Researcher: The target is a putative acyl-CoA thioester hydrolase, with this sequence: MPGKQHEVNFRFLAQPTDVNFGGKVHGGMVMKWIDQAGYACAVAWSGAYCVTASVSGIQFVKPILIGDMVTVRARLIHTGRSSMHMAVDVLARDLRSDEHRLATSCVMVFVALDAPEGKPTPVPTWQPRDDHERLLQEQAMKLMNLSKEMEQLVDAHVAEGV

The starting design is a 90-residue minibinder: MEEKFRIRLLFLDEDGDISEEELEADEEVKEELEKLIEENEDVDDLEELKEIIAKFLKEKFPDKDANVIKHGDALFVRFGNFILLIERVR

This is the structural model for those sequences.
Amino acid sequence: MPGKQHEVNFRFLAQPTDVNFGGKVHGGMVMKWIDQAGYACAVAWSGAYCVTASVSGIQFVKPILIGDMVTVRARLIHTGRSSMHMAVDVLARDLRSDEHRLATSCVMVFVALDAPEGKPTPVPTWQPRDDHERLLQEQAMKLMNLSKEMEQLVDAHVAEGV
Amino acid sequence: MEEKFRIRLLFLDEDGDISEEELEADEEVKEELEKLIEENEDVDDLEELKEIIAKFLKEKFPDKDANVIKHGDALFVRFGNFILLIERVR
């Protein structure tokens, strides 16, 4: 139901097919998991066709190993008119341990469309339910402003030519 | 293993608000979707599979809040409080 589900969690074991030659999950696979979890959350919230608008602040902090229990958590932390900002975290746990490691984190922005290749369409407004979620929303808005500044720097660099 | 697709089920009710009646209805949709996907294992094109699933949902569950979306190399089938993620692995 639109406007009801603001968080999704993927849980699975890292498989031999997910890893590079050293038994570590390669970054491309982790980015695919992040995109899928964020996209699922955006579709759950909006009920609409969505596109990825940006990925910001991606940090590969710790490796994910074959046989780890992986949790990919996407949480809605801010809504614009047609946009949804998701905090996406990848947690890993060795099955022989009770400790979860934060392996990767980022913020993603998705935009809901009224049809494939259509126009942006409104999404239900997300409101933080407690002080923790208010902080996450504040952080999302700060990241959005920083991302706009970074886009301007990147555009200027590309325009000058290399 | 001969499957071309990897299927993952996401449960979306993090607050536990779903009733047993809603869960049972969602489970029925899930079972029918899994059967439909198995019956169409020969379909290689995700867009074609998407259209098969979309038609099925409209015909079998016309009153269900459901849709199917292709994104990347996967289909996202939302129905009630679940998303069924169907990913091509071959």

Where do they meet?

Modeller: The binder lays its strands across a target helix, from Lys32 to Ala44, and a neighboring target strand, from Glu7 to Phe12. The target's N-terminus, its loop around Tyr49 and its Arg129 border the site. Every structure here, and every gain, loss or tie, is a computational estimate rather than a measurement. Each design is compared with the reference, the best one so far.

Researcher: What does Ile69 to Phe do, in the binder's second strand?

Modeller: It is predicted to bind far better, and becomes the reference. Ile69 rests against the target's Tyr39, Val43 and Tyr49. Phe keeps those partners and also reaches Ala48, so the larger, flat ring probably fills this hydrophobic patch more completely.

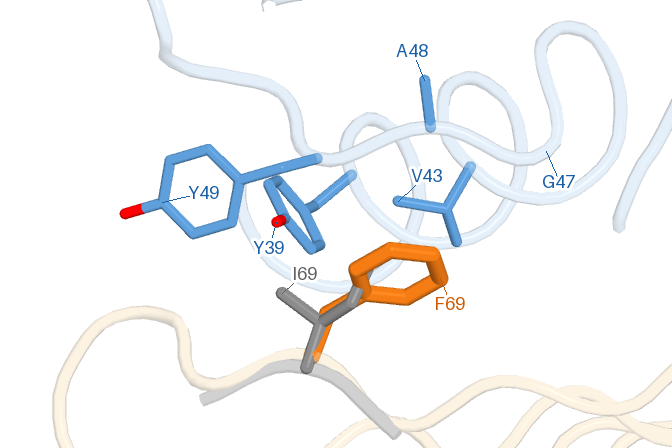
Ile69 to Phe near the target's Tyr39, Val43, Ala48 and Tyr49, with the old side chain gray, the new one orange and target residues blue. Throughout, dashed lines are the polar contacts of just the one model drawn; the text goes by what most predictions agree on, which may be fewer bonds.

Researcher: And Phe69 to Ala, with Phe76 to Tyr in the third strand?

Modeller: The calculation disfavors that pair. Of the ring's target partners, Ala69 retains only Tyr49. Tyr76 lies on the target's Gln36, Tyr39 and Ala40 just as Phe does. Lost packing at 69 is the likelier cause, though the edits are not separated.

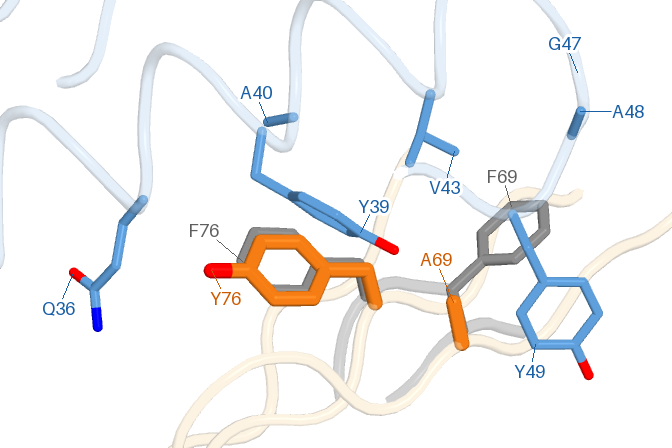
Phe69 to Ala and Phe76 to Tyr, with the target's Gln36, Tyr39, Val43 and Tyr49.

Researcher: How about Asn81 to Asp, in a binder loop?

Modeller: It is inferior by the score. Asn81 only grazes the target's Gln5, whereas Asp hydrogen-bonds to it. The contacts don't explain the decline, although a charged group can cost more to strip of water than a hydrogen bond repays.

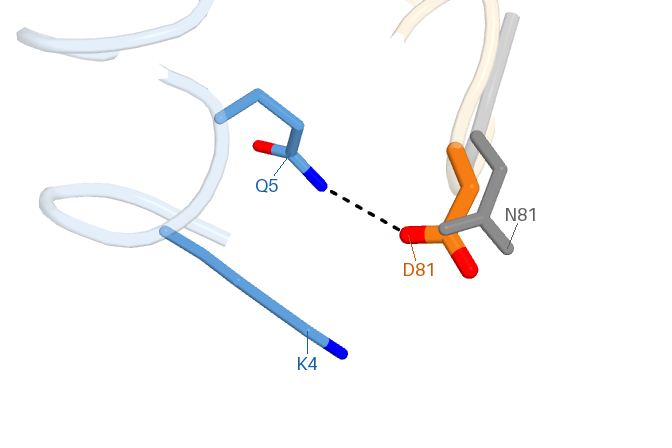
Asn81 to Asp beside the target's Lys4 and Gln5.

Researcher: What happens with Phe69 to Lys?

Modeller: Predicted binding is far worse. The complex can no longer be modelled reliably, so there are no new contacts to interpret. Presumably a flexible, charged side chain is a poor replacement for a ring nestled among the target's Tyr39, Val43 and Tyr49.

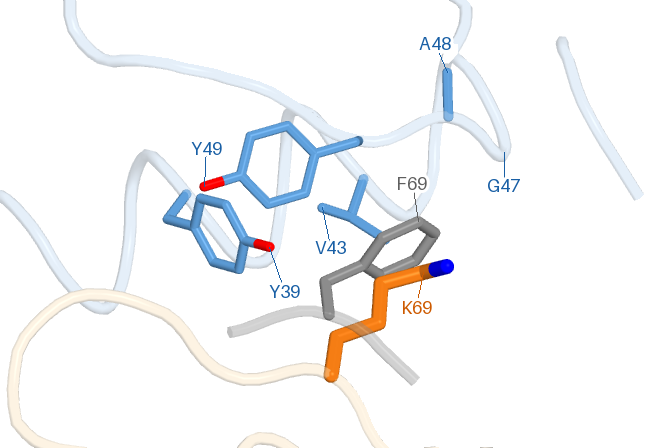
Phe69 to Lys, with the target's Tyr39, Val43, Ala48 and Tyr49.

Researcher: And Leu10 to Met, in the binder's first strand?

Modeller: This design is superior by the score and takes over as the reference. Leu10 touches just the target's Phe10, while Met also reaches Val8, Gln36 and Ala40. Its flexible, unbranched chain seems to fit between the target's strand and helix. A backbone hydrogen bond also appears between binder Phe11 and target Asn9, linking the two strands.

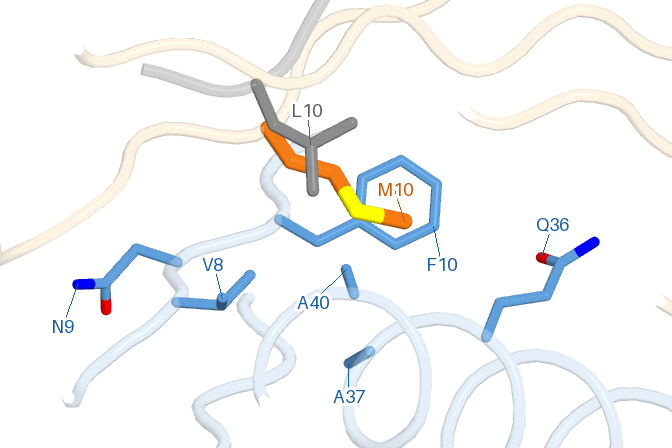
Leu10 to Met among the target's Val8, Phe10, Gln36 and Ala40.

Researcher: What about Met10 to Tyr, together with Asp65 to Met in a loop?

Modeller: The calculation strongly disfavors them. Tyr10 keeps only the target's Phe10, and the backbone bonds from binder Phe11 and Asp13 to target Asn9 and Glu7 disappear. A rigid ring may be too bulky here, prying the strands apart. However, Met65 also trades a hydrogen bond to the backbone of target Met1 for packing on Met1 and Pro2, so either edit could contribute.

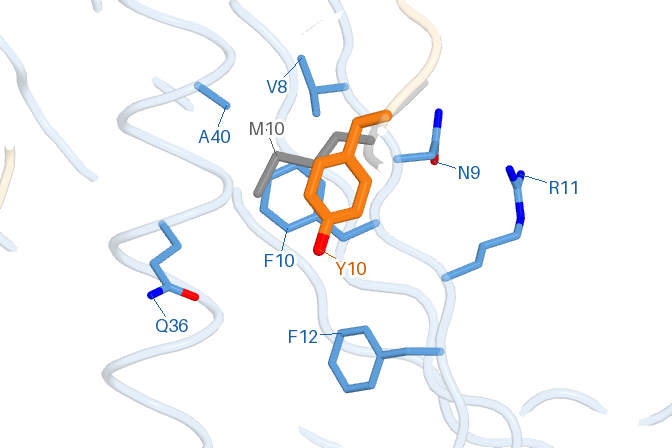
Met10 to Tyr, with the target's Val8, Asn9, Phe10, Gln36 and Ala40.

Researcher: How does the binder fare with Glu14 to Pro, in a loop, plus Phe76 to Ile?

Modeller: It is far inferior by the score. Ile76 still meets the target's Tyr39 and Ala40 but loses Gln36, and binder Phe69 loses contact with Tyr39. Position 14 has no consistent target partner before or after. The ring at 76 may support the surrounding packing, though proline could also be distorting the loop.

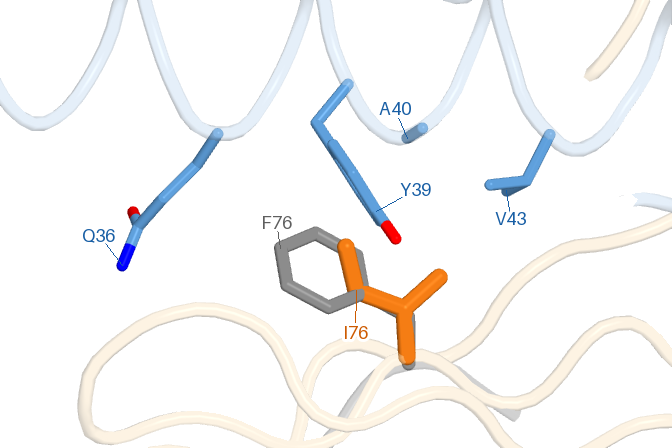
Phe76 to Ile against the target's Gln36, Tyr39 and Ala40.

Researcher: And Arg8 to Phe in the first strand, with Glu87 to Arg in the fourth?

Modeller: That design is predicted to bind worse. Position 8 leans on the target's Phe10 either way. Glu87 forms a salt bridge with target Lys32 and a hydrogen bond with Gln36, and Arg gives up both while bringing a positive charge near the lysine. Repulsion is a plausible cause, though neither edit is tested alone.

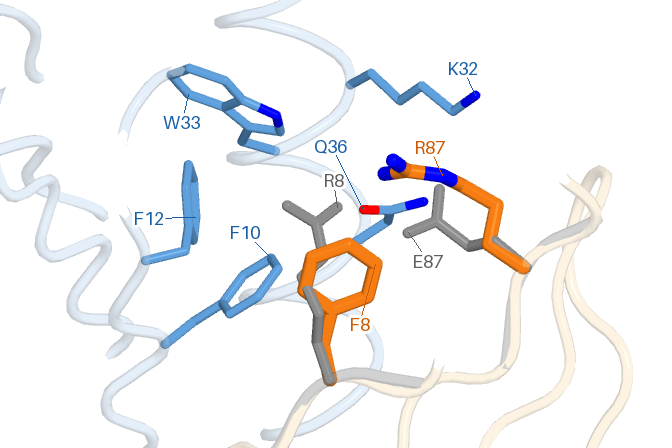
Arg8 to Phe and Glu87 to Arg, near the target's Phe10, Lys32 and Gln36.

Researcher: What comes of Leu12 to His in the first strand, with Ala74 to Gln in the third?

Modeller: The combination is disfavored by the calculation. Leu12 spans the target's Gln5 and Ala44, but the more polar His keeps only Gln5, and binder Asp13 loses its backbone bond to target Glu7. Gln74 hydrogen-bonds to target Gln36, which Ala hardly reaches. That gain apparently fails to offset the losses.

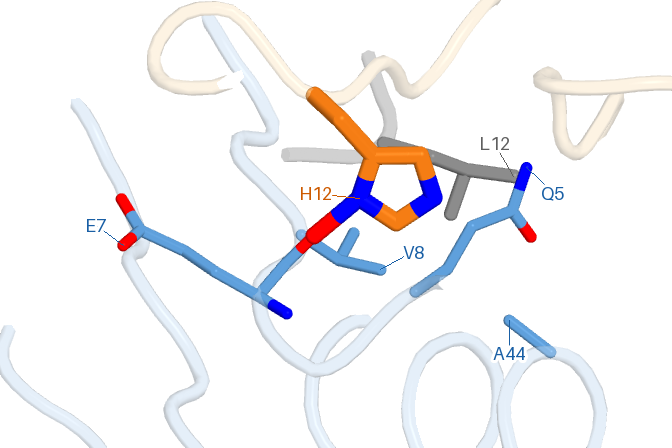
Leu12 to His near the target's Gln5, Glu7 and Ala44.

Researcher: What about Asp65 to Met with Phe69 to Val?

Modeller: Binding is predicted to be much worse, and no trustworthy arrangement of the complex emerges. Val is probably too short to cover the ring's patch. Yet both designs containing Met65 fare very poorly, so losing Asp65's hydrogen bond to target Met1 may matter too.

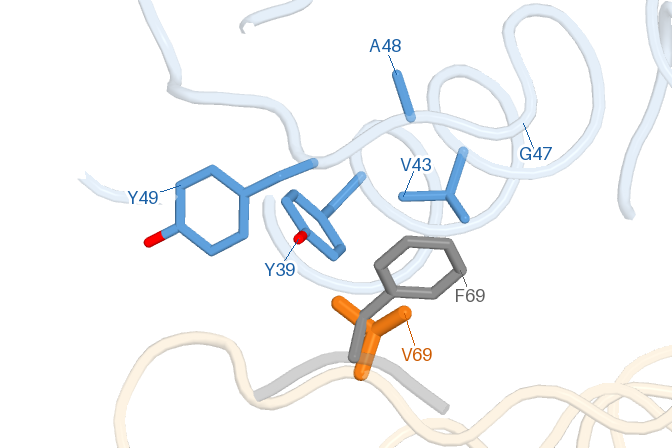
Phe69 to Val, with the target's Tyr39, Val43, Ala48 and Tyr49.

Researcher: And Met10 to Ile with Phe11 to Leu, both in the first strand?

Modeller: The score is essentially unchanged, so the reference stays. Ile10 holds the target's Val8, Phe10 and Ala40, missing only Gln36. Leu11 keeps the bond to target Asn9, which uses the backbone and needs no particular side chain. Since Leu10 is inferior to Met, shape seems to matter at 10 as well as hydrophobicity.

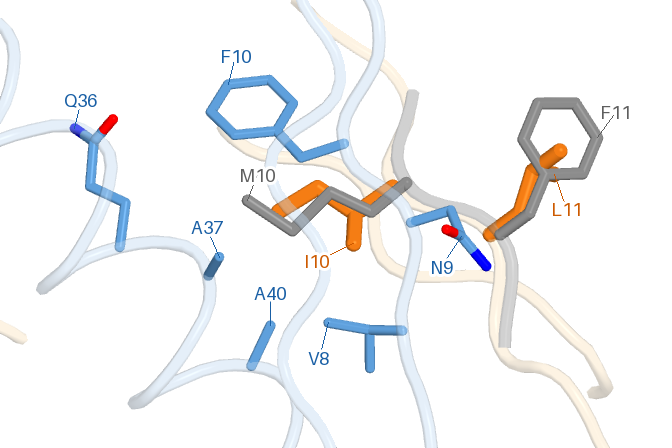
Met10 to Ile and Phe11 to Leu, with the target's Val8, Asn9, Phe10 and Ala40.

Researcher: What do Gly16 to Glu, in a loop, and Glu20 to Pro, in the first helix, do?

Modeller: The calculation favors them, and both enter the reference. Gly16 has no lasting target contact, while Glu forms a salt bridge with the target's Arg129. Position 20 has no steady partner with either residue. The new charge pair is the visible explanation, but an effect of proline on the binder's shape can't be excluded.

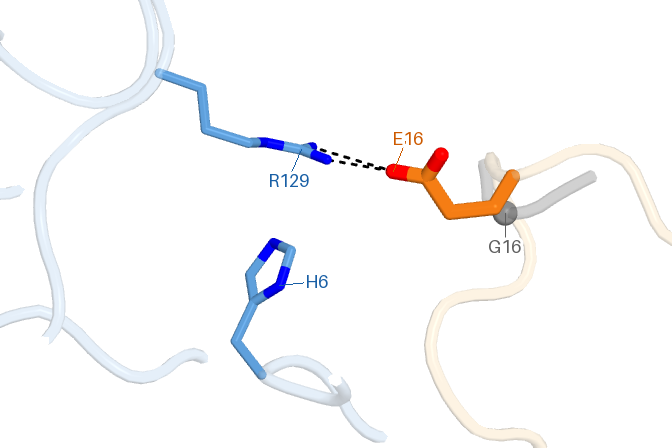
Gly16 to Glu near the target's His6 and Arg129.

Researcher: How does Asn81 to Asp do on this reference?

Modeller: It is again predicted to bind worse. Asp makes the same hydrogen bond to target Gln5, while binder Glu14 loses its packing on target Asn9 and its salt bridge to Arg11. In both settings, the added bond fails to make the design better.

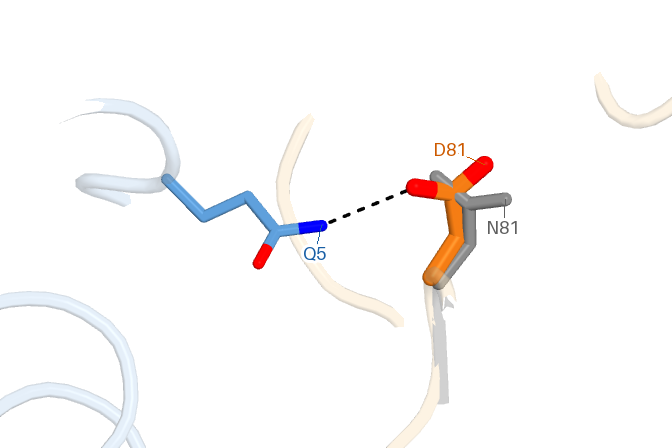
Asn81 to Asp beside the target's Gln5.

Researcher: And Asp15 to Ile in a loop, with Lys70 to Leu in the second strand?

Modeller: By the score, this design is inferior. Ile15 removes a negative charge close to the target's Glu7, but finds no partner, and binder Glu14 and Glu16 lose their salt bridges to target Arg11 and Arg129. Lys70's backbone hydrogen bond to target Tyr49 also goes, with Leu only brushing Tyr39. Those losses may outweigh the relief of repulsion.

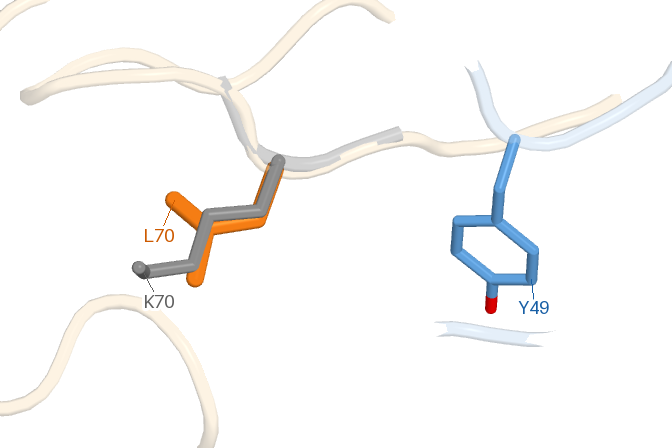
Lys70 to Leu beside the target's Tyr49.

Researcher: What about the loop edits Asp13 to Gly and Asn81 to Asp?

Modeller: Together they are disfavored by the calculation. Asp13 packs against the target's Gln5 and hydrogen-bonds to the backbone of His6 and Glu7. Gly loses those side-chain contacts, but keeps the backbone pairing with Glu7 and adds a bond to Asn9. Asp81 bonds to Gln5 as before, and since it is disfavored alone, the effect of Gly13 is unclear.

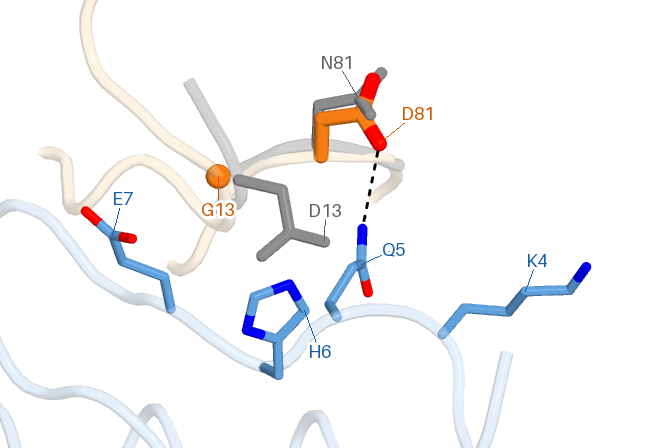
Asp13 to Gly and Asn81 to Asp, with the target's Gln5, His6 and Glu7.

Researcher: Which design is best overall?

Modeller: The one combining Ile69 to Phe, Leu10 to Met, Gly16 to Glu and Glu20 to Pro. It is predicted to bind far better than the start, with a confidently modelled interface. Its sequence is: MEEKFRIRLMFLDEDEDISPEELEADEEVKEELEKLIEENEDVDDLEELKEIIAKFLKEKFPDKDANVFKHGDALFVRFGNFILLIERVR

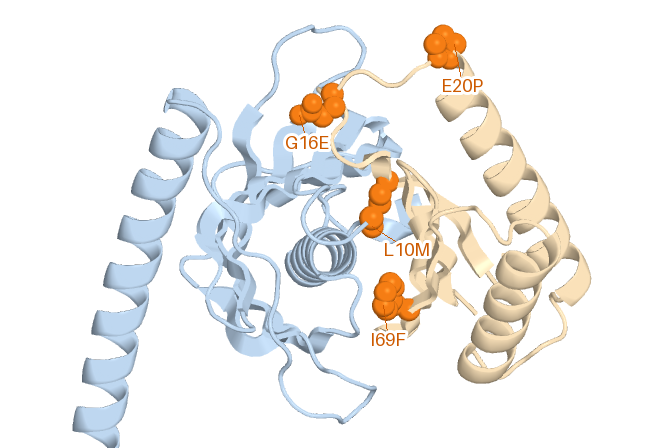
The final complex, with the target pale blue, the binder pale orange and the side chains that differ from the start as orange spheres.

Researcher: So what does this target want from a binder?

Modeller: The predictions favor a hydrophobic center. The clearest preferences are Phe at binder position 69, against the target's Tyr39, Val43 and Tyr49, and Met or perhaps Ile at 10, between the target's strand and helix. Paired edits suggest keeping Phe76 and Leu12 as well.

Around that center, they favor backbone pairing from binder positions 11 and 13 to target Asn9 and Glu7, and acidic side chains at 87 and 16 facing target Lys32 and Arg129. They argue against Lys at 69 and Asp at 81. With less certainty, because the edits come in pairs, they also argue against small residues at 69, Tyr at 10, Met at 65 and a positive charge at 87.